Biochemist: How does a nanobody grip a site that mixes aromatic rings, charges of both signs and exposed backbone? The target is very short patch repair endonuclease from Alphaproteobacteria.

Target sequence: MRAPRPDPDTSARMAMVRQRGTEIEATVATVLRELGLRYRKNVKKLPGSPDFANRSRNWAVFVNGCFWHHHTGCRRATIPKSNSDFWTTKFRDNRRRDARAIRRLRQDGYRVVVIWECERDRIRAKLGKILETCRIDSR

Starting nanobody: QLQLVESGGGLVQAGGSMRLSCAASGSISDHLIGWHRQAPGKQRELVAAIEGEETYYDDSVKGRFTISRDNTKNTVYLQMNSLKVEDTAVYYCARIVIRRRWLLAYWGQGTQVTVSS

Structure prediction before any mutation:
Amino acid sequence: MRAPRPDPDTSARMAMVRQRGTEIEATVATVLRELGLRYRKNVKKLPGSPDFANRSRNWAVFVNGCFWHHHTGCRRATIPKSNSDFWTTKFRDNRRRDARAIRRLRQDGYRVVVIWECERDRIRAKLGKILETCRIDSR
Amino acid sequence: QLQLVESGGGLVQAGGSMRLSCAASGSISDHLIGWHRQAPGKQRELVAAIEGEETYYDDSVKGRFTISRDNTKNTVYLQMNSLKVEDTAVYYCARIVIRRRWLLAYWGQGTQVTVSS
């Protein structure tokens, strides 16, 4: 007779899926600190629950996985050959929900930055826009 | 966290029928629940899914498998008819959650289905 497993939440598969998102989050946090930007993480009170935000300074950062958000134009965002109609619908609905949240934040005066996991080399440049008035002189 | 326990697997002859059950520890009415299978040496694949009134079936099982749920019993079912030897696999039930940077899947332990010719 075998006893039931005592730790039902120790599945390695669940842990592996969760952990894949934390590396890029840590990089974003490091760059925000280097830029002198104070933040709170996982801000559920704001539309879309941004990964980083500062409500008193009106900025928010979203960190997106390319595969799960179907990042347009990214090679990592290819739809799996099997089940493609199913996943296409779910990715589209996810993108629409996120776009609505971002639009609402911007209407409320927030500066919103979106960082994709494939954009590792652009993180500092994109986050730097939080510090600027974002006037790029046309030259 | 919602816990899922699969049952109902076993040995069946080709052409036979079998029903798998996925019992949840809480409400499933608002969740995306999927049945997946993994044959030896192959990757785990989505077989059927249900969310609200919407259902999905892989082409390999359309017309033979039916996914359904009973919200009063917090249970999702997979009715498998006209079974083929290639349906032999470990079947997993999962709650699927799509997030900005990851797909979360909360798996059960799996139940073996063996179809003999």
């Amino acid at each position: 007779m075998r006893a039931p497993r005592p730790d039902p939440d120790t599945s390695a598969r669940m842990a592996m899926v969760r952990q894949r998102g934390t590396e890029i989050e840590a990089t974003v946090a490091t760059v925000l600190r280097e830029l002198g930007l104070r933040y709170r993480k996982n801000v559920k009170k704001l539309p879309g629950s941004p990964d980083f935000a500062n409500r008193s300074r009106n900025w928010a950062v979203f960190v997106n996985g390319c595969f799960w958000h179907h990042h347009t134009g990214c090679r990592r965002a290819t739809i799996p050959k099997s089940n493609s109609d199913f996943w296409t619908t779910k990715f589209r609905d996810n993108r629409r929900r996120d776009a609505r949240a971002i639009r609402r934040l911007r209407q409320d005066g927030y500066r919103v930055v979106v960082i994709w996991e494939c954009e590792r080399d652009r993180i500092r440049a994109k986050l730097g826009k939080i510090l600027e008035t974002c006037r790029i002189d046309s030259r | 966290q919602l816990q899922l326990v699969e049952s109902g697997g076993g040995l069946v002859q080709a052409g036979g029928s079998m029903r798998l059950s996925c019992a949840a520890s809480g409400s499933i009415s608002d969740h995306l629940i999927g049945w997946h299978r993994q044959a030896p040496g192959k990757q785990r694949e989505l077989v059927a899914a249900i969310e609200g009134e919407e259902t999905y079936y892989d082409d390999s099982v359309k017309g033979r498998f039916t996914i359904s749920r009973d919200n009063t019993k917090n249970t999702v079912y997979l009715q498998m008819n006209s079974l083929k030897v290639e349906d032999t696999a470990v079947y997993y039930c999962a709650r699927i959650v799509i997030r900005r940077r990851w797909l979360l899947a909360y798996w059960g332990q799996g139940t073996q289905v063996t179809v003999s010719s």

Structural biologist: It has to cover greasy surface while giving buried polar groups partners to replace water. All structures and binding changes here are computed predictions, with no measurement to confirm them. Numbering is sequential along each chain, with no antibody scheme.

Biochemist: The first round mutates binder glutamate 54 to tyrosine, in CDR2. What happens?

Structural biologist: Predicted affinity is lower, so the starting design stays. Glu54 forms a salt bridge with target Lys90, which neutral tyrosine cannot do. That may be the cost, though the variant has no reliable pose to examine.

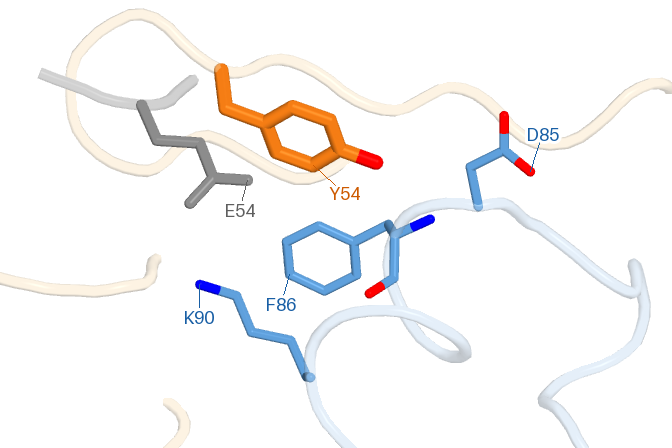
Glutamate 54 to tyrosine, with the old side chain gray, the new one orange, and target Asp85, Phe86 and Lys90 blue. In every panel, a dashed line is a polar contact in that particular model; the description keeps to bonds found in a majority of the models.

Biochemist: And arginine 101 to glycine, in CDR3?

Structural biologist: That is a far better predicted binder and becomes the best design so far. Arg101 forms salt bridges with target Glu25 and Asp51 but lies near the target's positive Arg18. Gly101 instead makes a backbone hydrogen bond with target Phe67, and the pose shifts, bringing binder Trp102 against target Gly21, Val63 and Asn64. Shedding bulk and repulsion seems to outweigh the lost bridges.

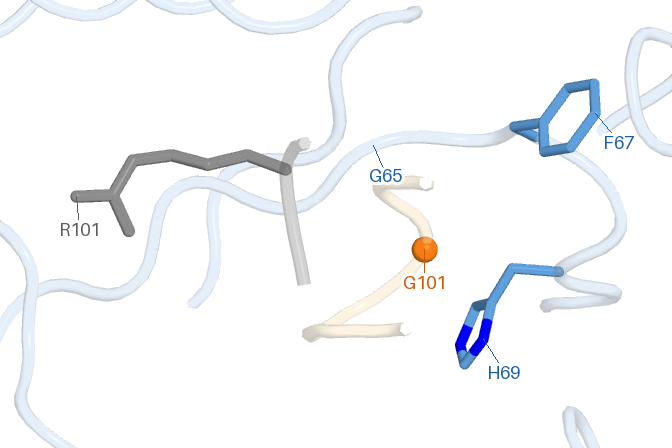
Arginine 101 to glycine, with the old binder laid onto the new pose, near target Gly65, Phe67 and His69.

Biochemist: What about isoleucine 98 to aspartate, also in CDR3?

Structural biologist: It underperforms in silico and is dropped. Ile98 rests against target Trp87, Lys90, Phe91 and Asn94. Aspartate keeps Phe91 and hydrogen bonds to Asn94 but loses the others. A carboxylate probably suits this largely nonpolar patch poorly.

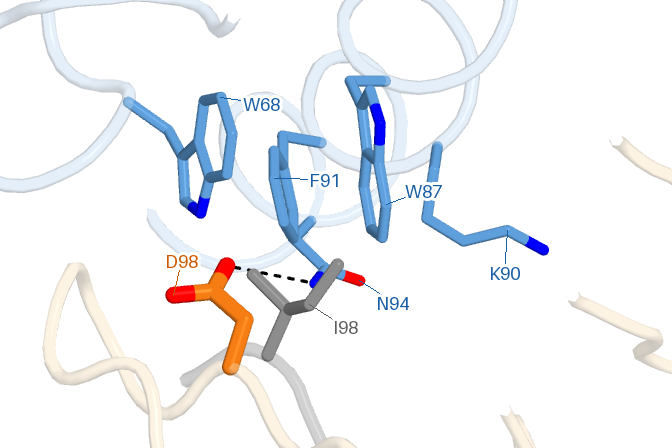
Isoleucine 98 to aspartate, with target Trp87, Lys90, Phe91 and Asn94.

Biochemist: Suppose leucine 32 to tyrosine, in CDR1, comes with glycine 101 to arginine.

Structural biologist: The pair is predicted to be very damaging, so neither stays. Leu32 touches target Phe86 and Trp87, and Gly101 bonds to target Phe67, but the variant cannot be placed with confidence. Restoring arginine undoes a large gain and may suffice as an explanation; tyrosine's share is unknown.

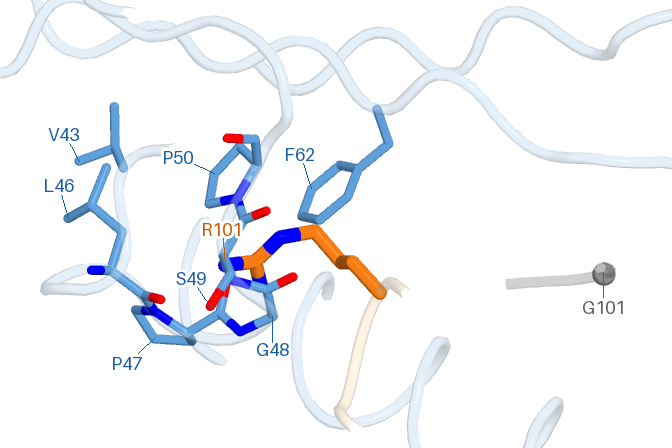
Glycine 101 to arginine, with the variant laid onto the earlier design's pose, near target Gly48, Ser49, Pro50 and Phe62.

Biochemist: How about glycine 101 to leucine with alanine 105 to methionine, both in CDR3?

Structural biologist: Predicted affinity is higher, and both carry forward. In a shifted pose, Leu101 trades the backbone bond to target Phe67 for one to Asn94 and lies against target Arg95 and Trp116. Where Ala105 only grazes target Met14, Met105 settles against it and adds a backbone hydrogen bond to target Arg18. Both plausibly improve packing, but the credit cannot be divided.

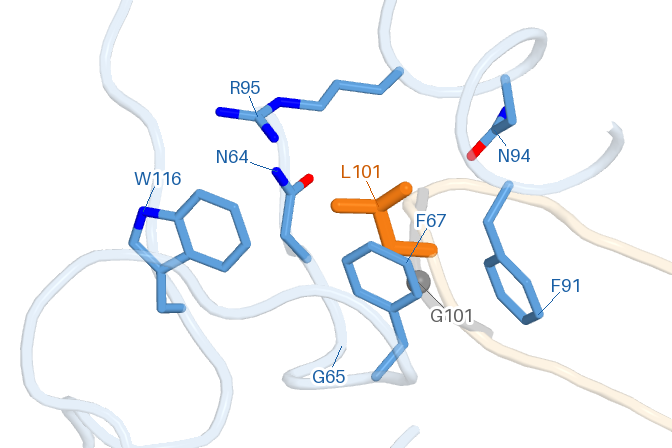
Glycine 101 to leucine, with target Phe67, Asn94, Arg95 and Trp116.

Biochemist: What does arginine 100 to serine do, next door in CDR3?

Structural biologist: It gives a much poorer predicted binder and is discarded. Arg100 forms salt bridges with target Asp51 and Asp98, bonds to the backbone of target Gly48 and Ser49, and lies along target Phe62, Val63 and Asn64. Serine is probably too short to span that pocket, although no dependable pose emerges.

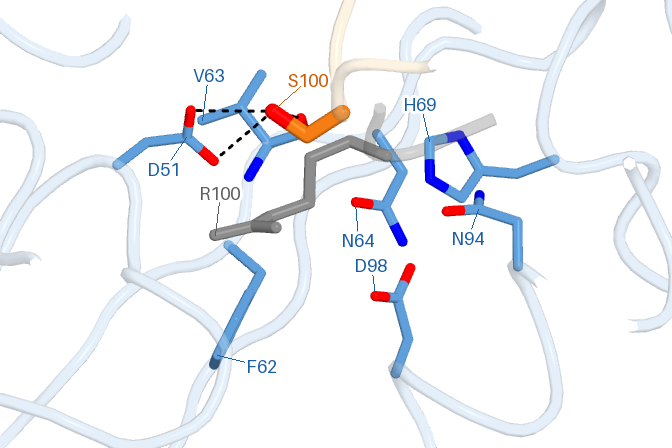
Arginine 100 to serine, with target Asp51, Phe62, Asn64 and Asp98.

Biochemist: And arginine 100 to histidine?

Structural biologist: That strongly outperforms the best design so far in silico and replaces it. His100 gives up the salt bridges but hydrogen bonds to target Asp51, keeps the bonds to target Gly48, Gly65 and Asn94, and fits against target Pro50, Phe62 and Asn64. A compact polar ring may satisfy this pocket without the cost of burying arginine's charge.

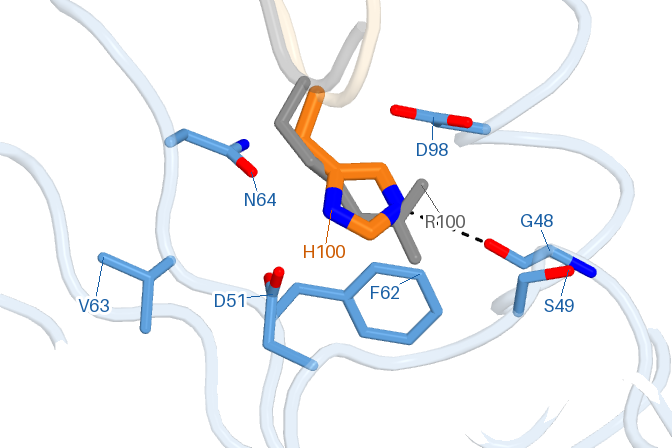
Arginine 100 to histidine, with target Gly48, Asp51, Phe62 and Asn64.

Biochemist: What if histidine 100 to arginine accompanies leucine 101 to arginine?

Structural biologist: Predicted affinity is far lower, and neither is kept. Both arginines pair with target Asp51, and Arg101 also with target Glu25, but leucine's contacts with target Asn94, Arg95 and Trp116 vanish. Losing histidine could explain the drop alone; the added salt bridges evidently do not compensate.

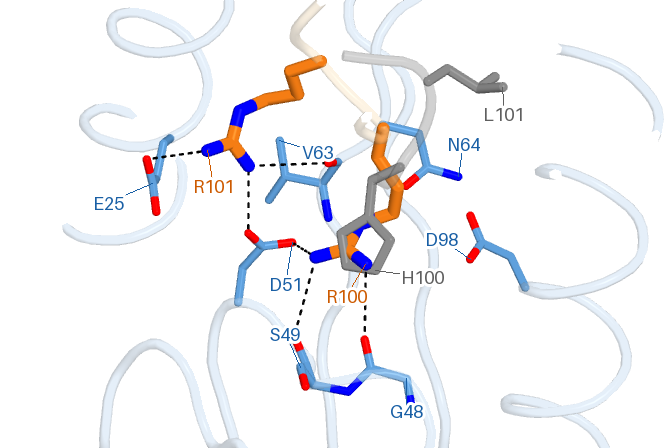
Histidine 100 to arginine and leucine 101 to arginine, with target Glu25, Asp51 and Asn64.

Biochemist: Elsewhere in CDR3, how do isoleucine 96 to leucine and leucine 104 to valine fare?

Structural biologist: Together they make a poorer predicted binder and are set aside. Ile96 sits against target Trp87, which Leu96 hardly reaches, while Val104 gains contact with target Arg18. The pose shifts, and the binder's framework Leu46 leaves target Asn83 and Phe86. Looser packing on the aromatics may be responsible, but neither mutation is isolated.

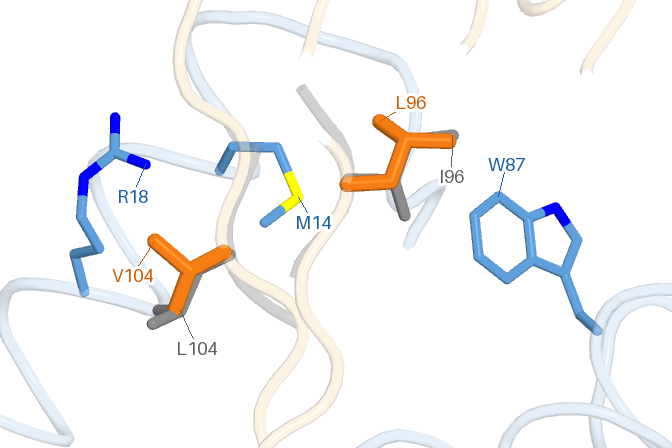
Isoleucine 96 to leucine and leucine 104 to valine, with target Met14, Arg18 and Trp87.

Biochemist: Take histidine 100 to arginine with tryptophan 102 to serine.

Structural biologist: That combination underperforms badly in silico and is dropped. Arg100 regains its salt bridges, but CDR3 loses a broad contact: Trp102 touches target Arg20, Gly21, Ile24, Asn64, Gly65 and Glu117, whereas Ser102 meets only target Arg18. Since arginine is already costly here, this round cannot establish serine's effect.

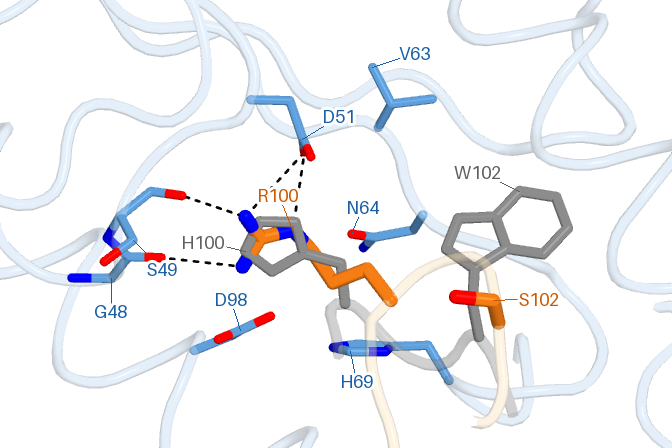
Histidine 100 to arginine and tryptophan 102 to serine, with target Asp51, Val63, Asn64 and Asp98.

Biochemist: What of glutamate 51 to aspartate, in CDR2, with leucine 101 to isoleucine?

Structural biologist: They are predicted to be highly damaging, so both are left behind. Binder Asp51 retains the salt bridge to target Lys90. Ile101 keeps target Arg95 but loses Trp116, and the shifted binder loses contacts with target Asn83. A shorter acid or branching nearer the backbone might disturb the fit, but the contacts do not clearly explain so large a drop.

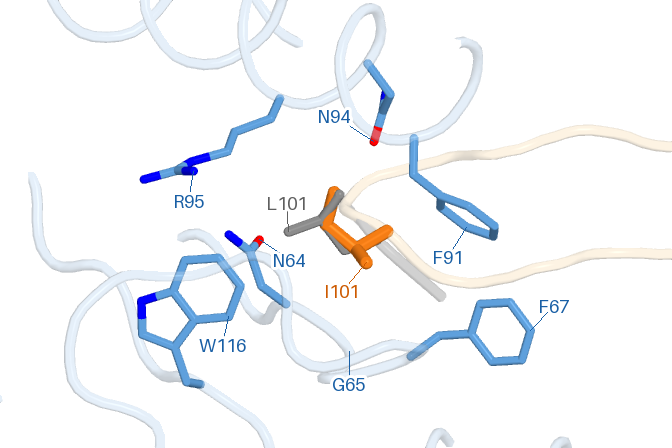
Leucine 101 to isoleucine, with target Gly65, Phe91, Arg95 and Trp116.

Biochemist: And tryptophan 102 to serine alone?

Structural biologist: Predicted affinity is much lower, so tryptophan stays. Serine merely brushes target Trp68, losing both the broad packing and the hydrogen bond to target Val63's backbone. This isolates position 102 and suggests that the site suits an indole, with its wide face and hydrogen bond donor.

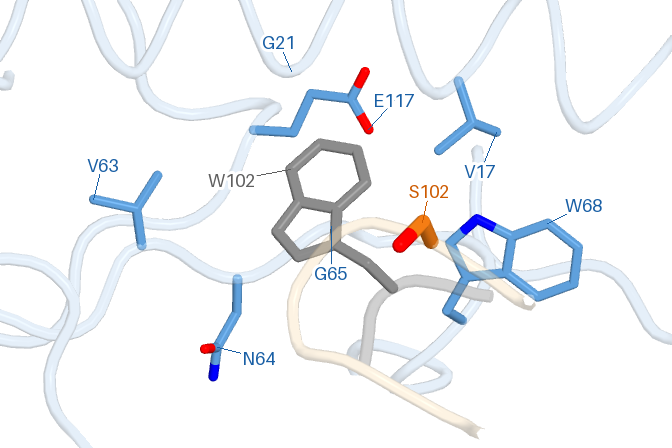
Tryptophan 102 to serine, with target Gly21, Val63, Trp68 and Glu117.

Biochemist: How does histidine 100 to tyrosine compare?

Structural biologist: It is a far poorer predicted binder, and histidine remains. There is no trustworthy pose to interpret, but the longer ring may crowd the pocket or miss histidine's bonds to target Gly48 and Asp51.

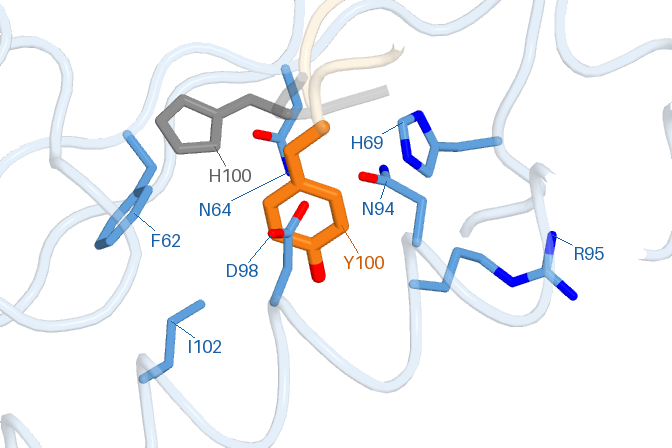
Histidine 100 to tyrosine, with target Phe62, Asn64, His69 and Asp98.

Biochemist: What about leucine 104 to threonine?

Structural biologist: It is predicted to be tolerated, with about the same affinity, and the best design so far keeps leucine. Leu104 only skims target Arg18 and Thr104 makes no lasting contact, so little seems to be at stake.

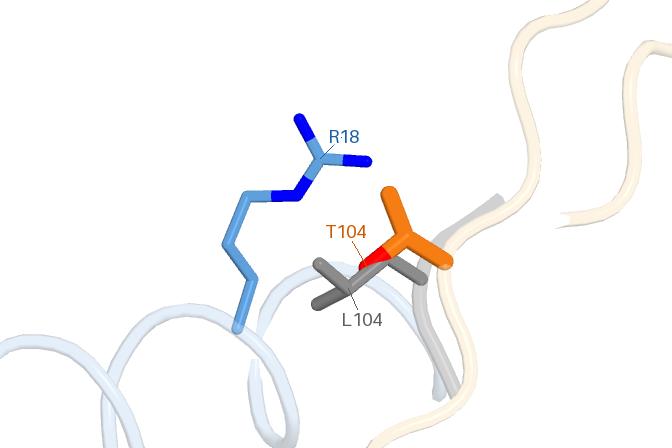
Leucine 104 to threonine, with target Arg18.

Biochemist: And isoleucine 98 to tyrosine?

Structural biologist: It underperforms severely in silico and is not kept. Tyr98 holds on to target Lys90 but loses Trp87, Phe91 and Asn94. Binder Leu103 gains contacts with target Phe67 and Phe91 without making up the difference. The ring is probably too bulky for the space isoleucine fills.

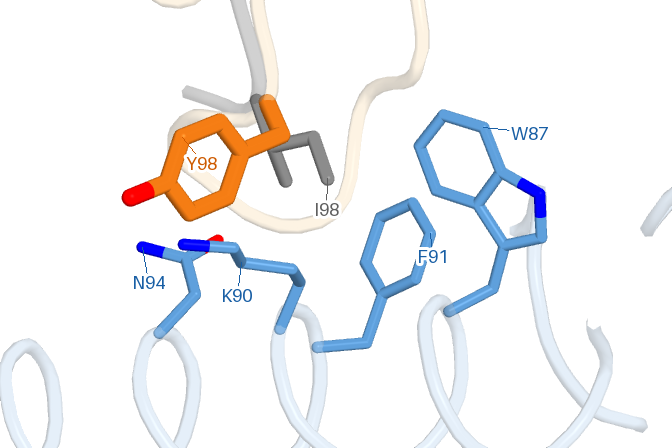
Isoleucine 98 to tyrosine, with target Trp87, Lys90, Phe91 and Asn94.

Biochemist: Which design comes out best overall?

Structural biologist: The one carrying arginine 100 to histidine, arginine 101 to leucine and alanine 105 to methionine. It is a far better predicted binder than the start, with a confidently modelled interface.

Final nanobody: QLQLVESGGGLVQAGGSMRLSCAASGSISDHLIGWHRQAPGKQRELVAAIEGEETYYDDSVKGRFTISRDNTKNTVYLQMNSLKVEDTAVYYCARIVIRHLWLLMYWGQGTQVTVSS

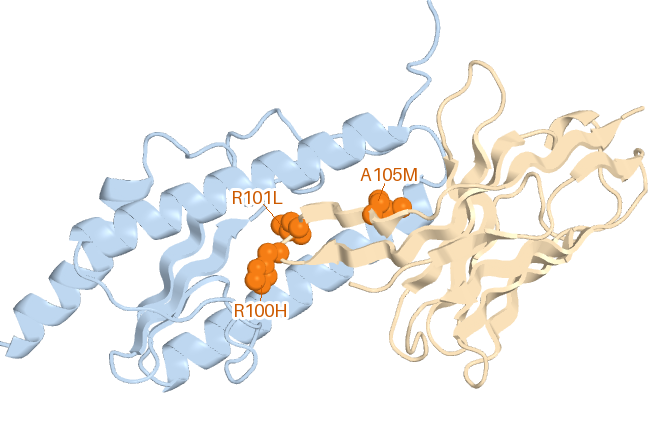
The whole final complex, with the target pale blue, the binder pale orange and the side chains that differ from the start as orange spheres.

Biochemist: So what does this target want from a binder?

Structural biologist: The predictions favor an interface carried by CDR3: a medium aliphatic side chain at 98, histidine's compact polar ring at 100 and tryptophan's broad face at 102. They also favor Leu101 and Met105, though only their joint effect is known. Around that core, binder Leu32, Leu46, Tyr56 and Ile96 cover the target's Phe86 and Trp87 patch, while binder Glu51 pairs with target Lys90. Glutamate is preferred to tyrosine at binder position 54, and 104 accepts threonine.

The predictions argue against arginine at 100 or 101, serine or tyrosine at 100, serine at 102, and aspartate or tyrosine at 98. In this loop, close fit and well-placed hydrogen bonds appear to matter more than extra salt bridges.